The starting design was an antibody Fv, made of a heavy chain (HC) and a light chain (LC), modelled against a DUF1905 domain-containing protein from Alphaproteobacteria.

Target sequence: MTDLTLEFTAVLWASAGPGAWYFLTLPADSAAQIRFFRQRHPGFGTLRVTATLGGSRWATSLFPDKASGSFFLPVKADVRRREGLHPGIEATVSLTLSL

Starting design: VH: QVQLVQSGAEVKKPGSSVKVSCKASGYTFSDYAIHWVRQAPGQGLEWIGYIIPRLNSAEYNQKFKDKATITADESTNTAYMELSSLRSEDTAVYYCARYSVNRSYWGQGTLVTVSS VL: DIQMTQSPSTLSASVGDRVTITCSASSSVDYVHWYQQKPGKAPKLLIYTTSKLASGVPARFSGSGSGTEFTLTISSLQPDDFATYYCHQYHNNQYTFGQGTKVEVK

Predicted structure:
Amino acid sequence: MTDLTLEFTAVLWASAGPGAWYFLTLPADSAAQIRFFRQRHPGFGTLRVTATLGGSRWATSLFPDKASGSFFLPVKADVRRREGLHPGIEATVSLTLSL
Amino acid sequence: QVQLVQSGAEVKKPGSSVKVSCKASGYTFSDYAIHWVRQAPGQGLEWIGYIIPRLNSAEYNQKFKDKATITADESTNTAYMELSSLRSEDTAVYYCARYSVNRSYWGQGTLVTVSS
Amino acid sequence: DIQMTQSPSTLSASVGDRVTITCSASSSVDYVHWYQQKPGKAPKLLIYTTSKLASGVPARFSGSGSGTEFTLTISSLQPDDFATYYCHQYHNNQYTFGQGTKVEVK
Repeated sequence: MTDLTLEFTAVLWASAGPGAWYFLTLPADSAAQIRFFRQRHPGFGTLRVTATLGGSRWATSLFPDKASGSFFLPVKADVRRREGLHPGIEATVSLTLSL
Repeated sequence: QVQLVQSGAEVKKPGSSVKVSCKASGYTFSDYAIHWVRQAPGQGLEWIGYIIPRLNSAEYNQKFKDKATITADESTNTAYMELSSLRSEDTAVYYCARYSVNRSYWGQGTLVTVSS
Repeated sequence: DIQMTQSPSTLSASVGDRVTITCSASSSVDYVHWYQQKPGKAPKLLIYTTSKLASGVPARFSGSGSGTEFTLTISSLQPDDFATYYCHQYHNNQYTFGQGTKVEVK
């Protein structure tokens, strides 16, 4: 019964090269909440999340970004298609992290 | 409230360059893309490119890759677009914009006039 | 690169008319967006993802289509609706606008 729920808005971007990944970078305040949650729950080893964006809901994992101390949320192709997302456009996401 | 405020109109000679500014307020500048779009007199809209300031990463319309340079200054919350080697066909209103899925925010536009 | 062609280029209409504007893509796209622009003003988003109304847009506006053919409809034209309309899409790292459809007073 240890959940973190947060909401943020960020811009979608694509990684370089063929087979590109598509990410939302968590804003600094959202990243801080996740770091604080992980510190308070040392047994929480995974960065698994449930994401909600518009009418879409899916499970995925956050990618930590060492340089910024933030996290990247991957957005899979079927979500991008359903929600009209492409690089350079912003979207609002709700994340739930559970033990 | 989100605002995008652009620099004033410019009159330039052919062969010169111009740098248009777009100052953002009401949101965290580094986290969102700024797009540039132009509209020549009596013509339609043409997308130029965008920058994501946090990533220091710009993407361009292939037509403008050798014409436009898009930059951002996070310390002043300002995006810039520089046009080089100006010609008369570069006369247009230049807009900066921030796109969301269900809404868009636009600057007021900057008229750049290229004439001898 | 995908070209977007709007039809008609200019449309004369009266208040109360049903107005239909089409947008044809040179190859299949997943969705289009529609923008409205009045003289001297920046464009305003009307329809996103083919059929969804943007914030604050009246219900008389609707969008439909798939593949290469998309339609913007104004069910009963109002005086505020005389403007130029653009379809807009993203594909393969490029944003593209249609050439525009001017809706003017008959």

Numbering is sequential along each chain, and residues without an HC or LC label belong to the target. The Fv sat over the loop from G84 to P87 and the strand that follows it. HC Y99 and V101, in CDR-H3, formed backbone hydrogen bonds with E90, while HC R98 made a salt bridge to its side chain. CDR-H1 and CDR-H2 covered G88 and the strand from T9 to W13, and LC tyrosines surrounded H86. All structures and outcomes here were computed, and none was measured experimentally.

## Variant 1

LC Y95F removed the hydroxyl from a CDR-L3 tyrosine that packed against H86 and hydrogen-bonded to both H86 and the P87 backbone. The variant was a poorer predicted binder and was not kept. No reliable pose emerged, but phenylalanine cannot make those bonds, which may have mattered in this background.

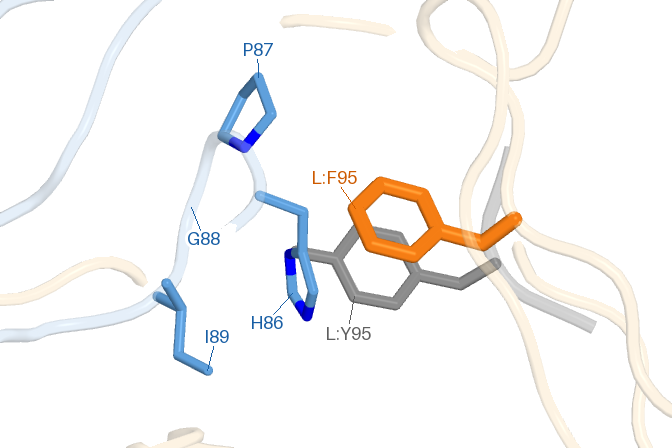
LC Y95F near H86, P87 and I89, with the old side chain gray, the new one orange and target residues blue. Here and below, any dashes link polar atoms that lie close in one sampled model; the text follows the consensus of the predictions, so the two can differ.

## Variant 2

HC A33Q was combined with LC Y90S. The alanine had rested on G88, and the tyrosine on H86 and P87. The calculation strongly disfavored the pair, so the starting design stayed. Without a dependable pose, crowding by glutamine and loss of the aromatic ring were both possible causes.

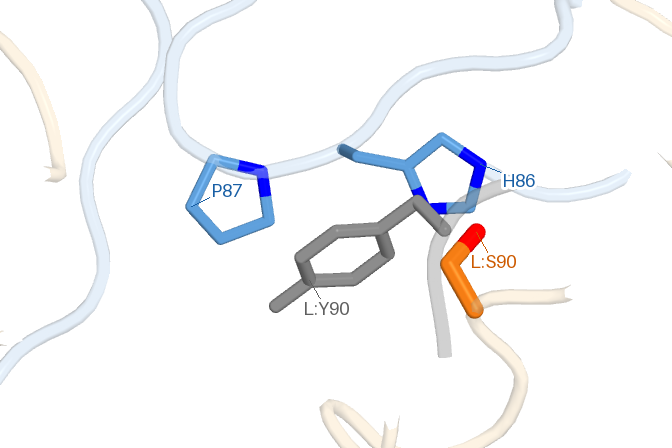
LC Y90S beside H86 and P87.

## Variant 3

HC S100G removed a CDR-H3 side chain that lay against E90. Predicted affinity increased, and this became the current lead. Glycine only grazed I89 and E90, so added contact did not explain the gain. Its small size and backbone freedom may have helped the flanking residues pair with the target strand.

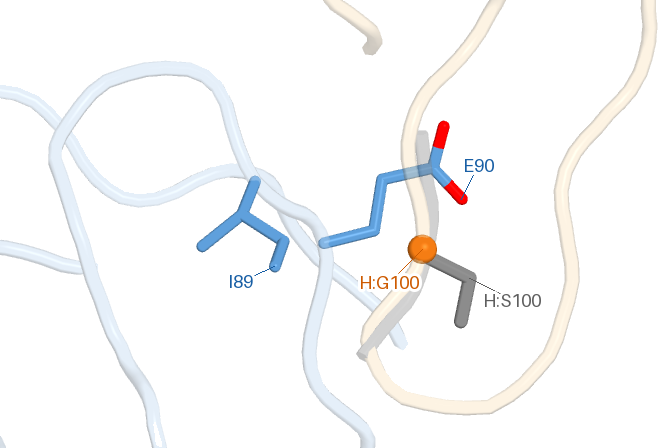
HC S100G beside I89 and E90.

## Variant 4

HC R54Q/V101I changed a CDR-H2 arginine with no lasting contact and a valine that packed against I89 and A91. The combination was expected to enhance affinity and was carried forward. HC Q54 brushed T25, while HC I101 kept the backbone bond to E90 and packed against L85 and A91. LC Y95 also gained contact with I89. Better hydrophobic packing was plausible, but neither mutation could be credited alone.

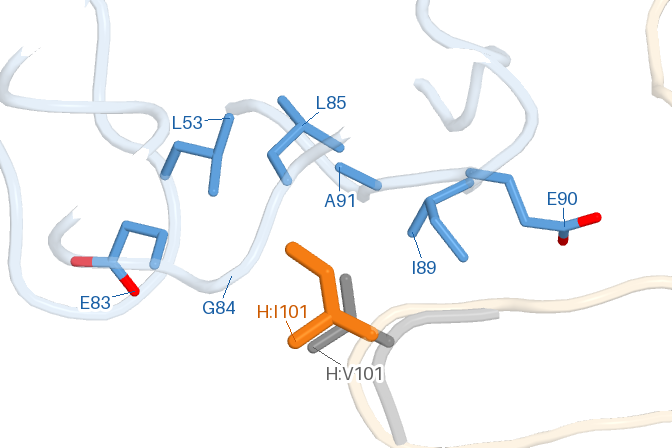
HC V101I among L85, I89, E90 and A91.

## Variant 5

HC R98K/I101Y replaced the salt-bridge partner of E90 and the isoleucine against L85 and A91. Predicted affinity decreased sharply, and the current lead stood. The pose was uncertain. Lysine keeps the charge but lacks arginine's reach and forked hydrogen bonding, and tyrosine may have been too bulky.

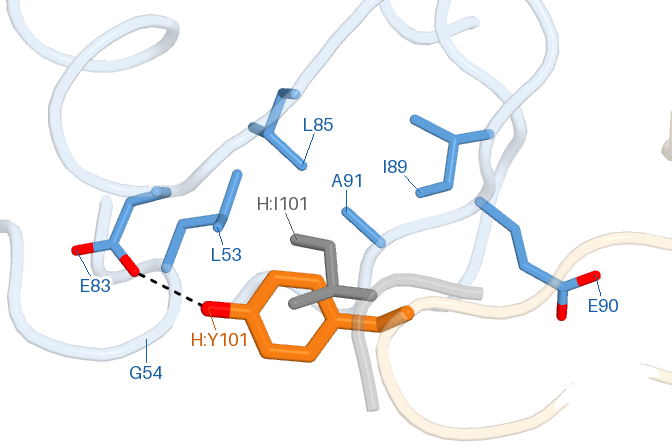
HC I101Y near E83, L85, E90 and A91.

## Variant 6

HC Y99L came with LC N92G/Y95F. Both tyrosines had touched I89, with HC Y99 bonding to the E90 backbone and LC Y95 to the P87 backbone. LC N92 had no persistent contact. This was a better predicted binder and became the current lead.

HC L99 kept the backbone bond but left I89, LC F95 stayed on I89, and LC G92 remained free of stable contacts. HC R103 gained a hydrogen bond to T9, suggesting that CDR-H3 had settled differently. Unlike in variant 1, LC Y95 had already lost its bond to H86, so removing the hydroxyl may have cost less.

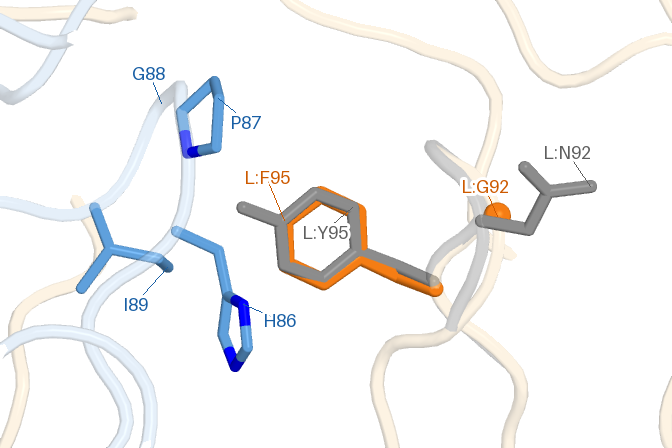
LC N92G/Y95F near H86, P87, G88 and I89.

## Variant 7

HC Y50P/G100V/I101L altered the tyrosine over P87 and G88, the glycine by I89 and E90, and the isoleucine, which by then touched E83, L85 and A91. The set was predicted to be very damaging and was dropped. No trustworthy pose was found. Proline could have distorted the start of CDR-H2, and valine could have crowded CDR-H3.

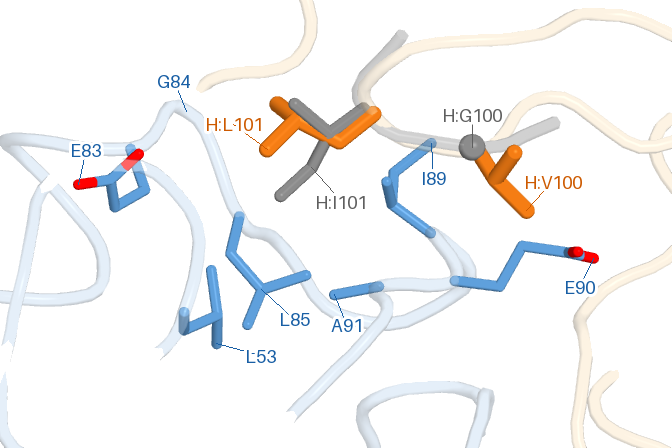
HC G100V/I101L laid onto the earlier design's pose, near L85, I89, E90 and A91.

## Variant 8

HC Y50L and LC Y90W replaced tyrosines that lay against P87 and G88, and against H86, respectively. This much poorer predicted binder was set aside. Leucine scarcely reached P87 and G88. Tryptophan touched H86 and I89, but LC Y31 no longer packed against H86. The larger ring may have disturbed its neighbor while the leucine left the loop poorly covered.

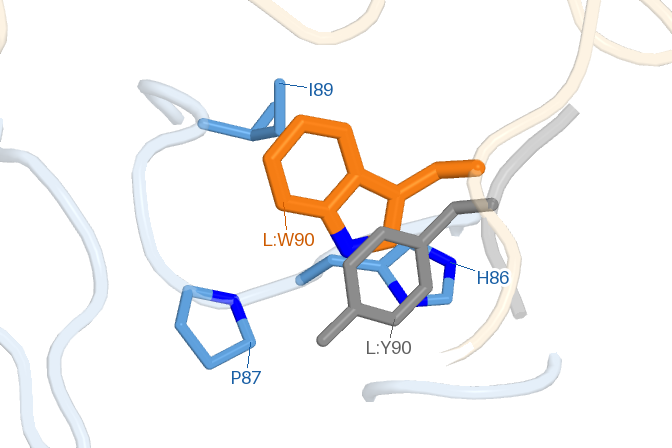
LC Y90W beside H86, P87 and I89.

## Variant 9

HC L55V shortened a leucine resting on W13, and LC Y90N replaced the ring against H86. Together they were expected to reduce affinity, and neither was kept. Valine lost hold of W13. Asparagine touched and hydrogen-bonded to H86, and LC N93 reached P87, but these additions apparently did not repay the lost hydrophobic surface.

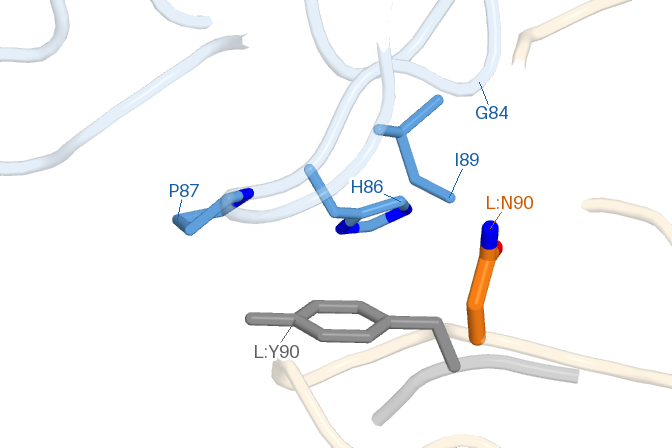
LC Y90N beside G84, H86, P87 and I89.

## Variant 10

HC H35T was joined by LC Y31W/T49Y. The histidine had bonded to the G88 backbone, the tyrosine had covered G84 and bonded to H86, and the threonine had skimmed E83 and G84. Predicted affinity fell steeply, leaving the current lead in place. With no credible pose, lost hydrogen bonds and added bulk could not be told apart as causes.

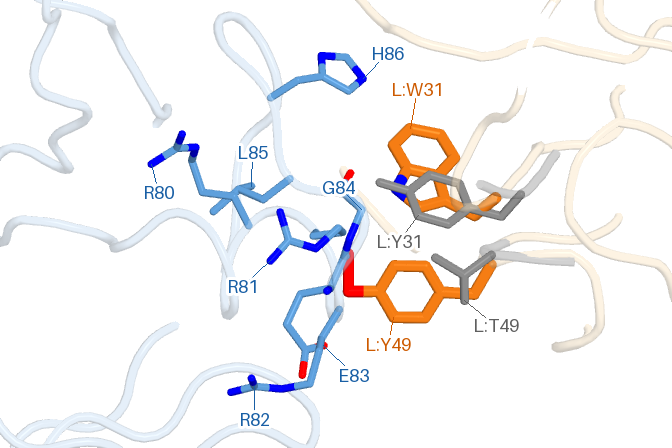
LC Y31W/T49Y facing the stretch from R80 to H86.

## Variant 11

HC Y32V/L99E/G100N changed the leucine and glycine alongside E90, plus a CDR-H1 tyrosine that touched T9, A10 and E90 and bonded to the T9 backbone. The variant was heavily disfavored by the calculation and discarded. Its pose was unresolved. Valine could hardly span both strands as tyrosine had, and glutamate may have been repelled by E90.

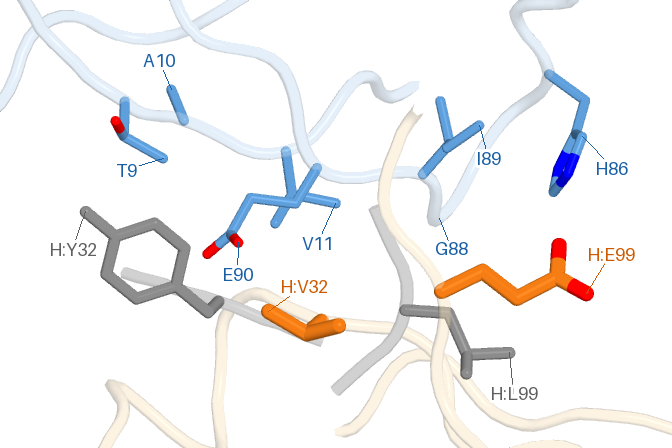
HC Y32V/L99E near T9, A10, I89 and E90.

## Variant 12

HC L99Y/G100S restored the starting residues where leucine bonded to the E90 backbone and glycine lightly touched I89 and E90. The reversion was expected to reduce affinity greatly and was not adopted. It gave no reliable pose, although the same pair had sat on the target at the start. Their fit evidently depended on the surrounding mutations.

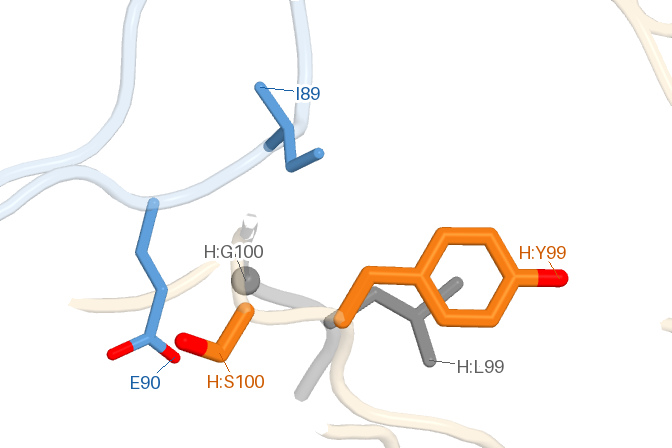
HC L99Y/G100S beside I89 and E90.

## Variant 13

HC I101V trimmed the side chain against E83, L85 and A91. It was predicted to be tolerated, with no clear gain, so isoleucine stayed. Valine retained L85 and the E90 backbone bond, and LC K52 formed a salt bridge with E83. Either branched residue seemed adequate here, which cautioned against crediting isoleucine for variant 4.

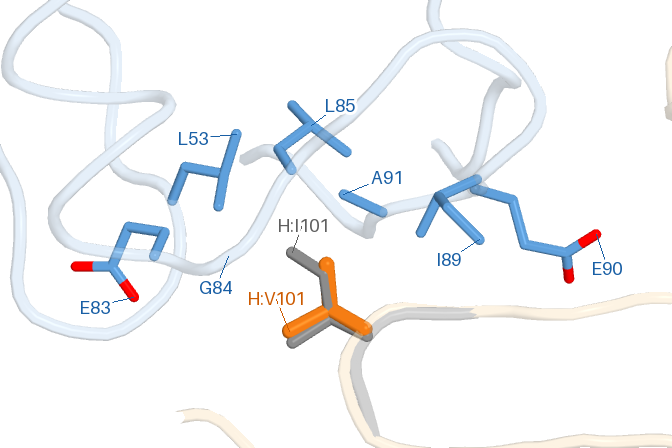
HC I101V among E83, L85, E90 and A91.

## Variant 14

LC F95Y returned a hydroxyl to the ring against I89. Predicted affinity was essentially unchanged, and phenylalanine was retained. Tyrosine kept the I89 contact and regained the bond to the P87 backbone, so that bond appeared dispensable here. The gain in variant 6 therefore more likely came from HC Y99L, LC N92G or both.

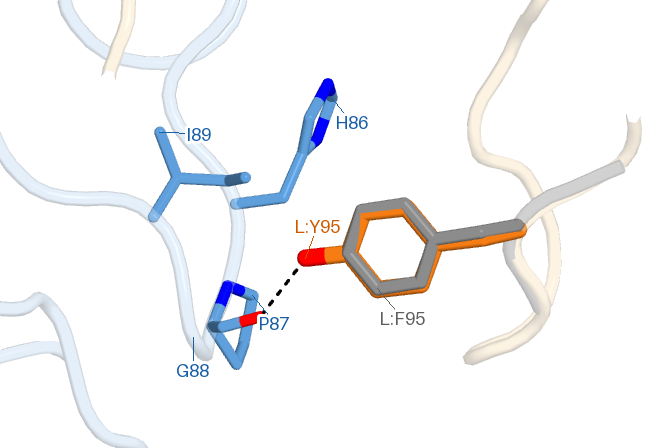
LC F95Y near H86, P87 and I89.

## Variant 15

HC L99D/I101L and LC Y90V altered both backbone partners of E90 and the tyrosine against H86. The result was a far poorer predicted binder and was not pursued. The pose could not be trusted. As in variant 11, an acid near E90 was a possible cause, as was losing the ring at H86.

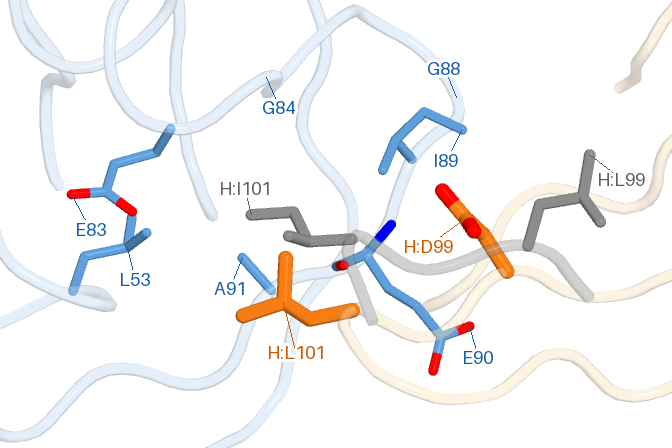
HC L99D/I101L laid onto the earlier design's pose, near G88, I89, E90 and A91.

## Variant 16

HC D31E lengthened a CDR-H1 side chain that only glanced off V11 and P27. The calculation neither favored nor disfavored it, and aspartate remained. Glutamate packed against P27 and bonded to the A28 backbone, but such peripheral contacts may offer little advantage over contact with water.

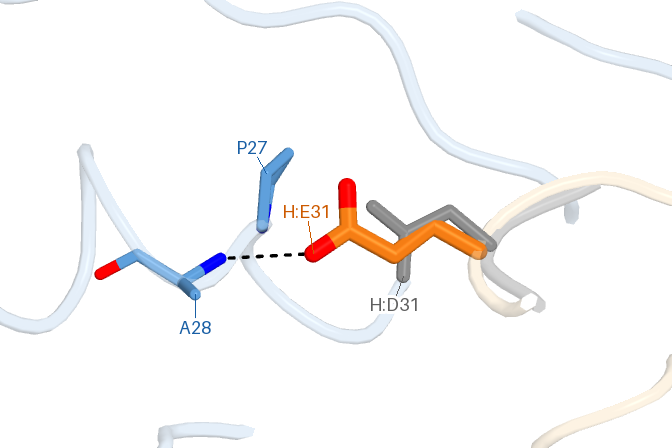
HC D31E beside P27 and A28.

## Variant 17

HC L99W/G100A/I101V changed the whole segment running along E90 and reaching E83, L85 and A91. Predicted affinity decreased, and the current lead was kept. Both backbone bonds survived, with tryptophan against I89, alanine against E90 and valine against L85, but HC R103 lost its bond to T9. Since valine alone had been tolerated, the added bulk at HC 99 or 100 was the likelier cause.

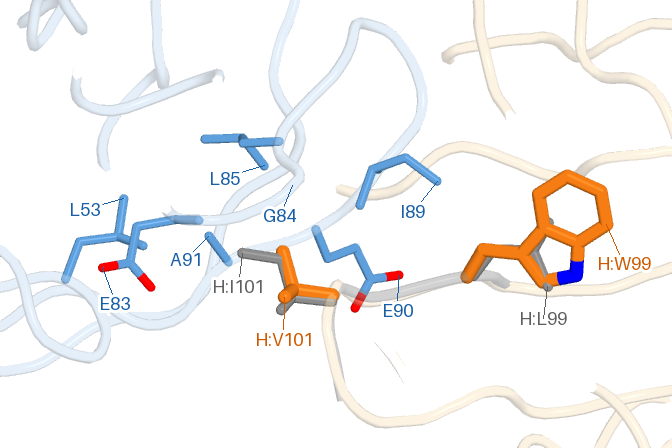
HC L99W/I101V near L85, I89, E90 and A91.

## The final design

The best design was variant 6, carrying HC R54Q/Y99L/S100G/V101I and LC N92G/Y95F. It was a far better predicted binder than the start, with a confidently modelled interface.

Final design: VH: QVQLVQSGAEVKKPGSSVKVSCKASGYTFSDYAIHWVRQAPGQGLEWIGYIIPQLNSAEYNQKFKDKATITADESTNTAYMELSSLRSEDTAVYYCARLGINRSYWGQGTLVTVSS VL: DIQMTQSPSTLSASVGDRVTITCSASSSVDYVHWYQQKPGKAPKLLIYTTSKLASGVPARFSGSGSGTEFTLTISSLQPDDFATYYCHQYHGNQFTFGQGTKVEVK

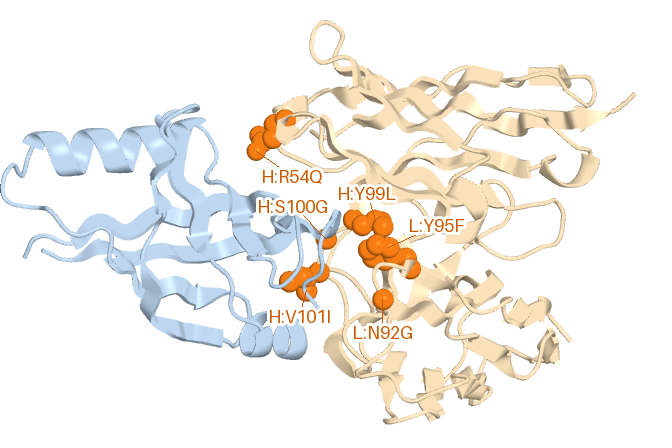
The final complex, with the target pale blue, the binder pale orange and side chains that differ from the start as orange spheres.

## What this target wants

The predictions favored a CDR-H3 paired with the backbone of E90, with HC R98 meeting its charge. They favored leucine at HC 99, glycine at HC 100, and isoleucine or valine at HC 101 against L85. Glycine had the most direct support, having helped on its own.

Around this core, the best models kept HC Y32 across T9 and E90, small HC A33 and hydrogen-bonding HC H35 at G88, HC Y50 over P87, and HC I52 and L55 on V11 and W13. LC Y31 and Y90 held H86, and LC 95 accepted either phenylalanine or tyrosine against I89 in the final background.

The calculations disfavored variants with acids at HC 99, larger residues at HC 100, or replacements for the tyrosines at HC 32, HC 50, LC 31 and LC 90. These were all tested alongside other mutations, so the individual blame remained uncertain. Extra contacts alone were no assurance of higher predicted affinity.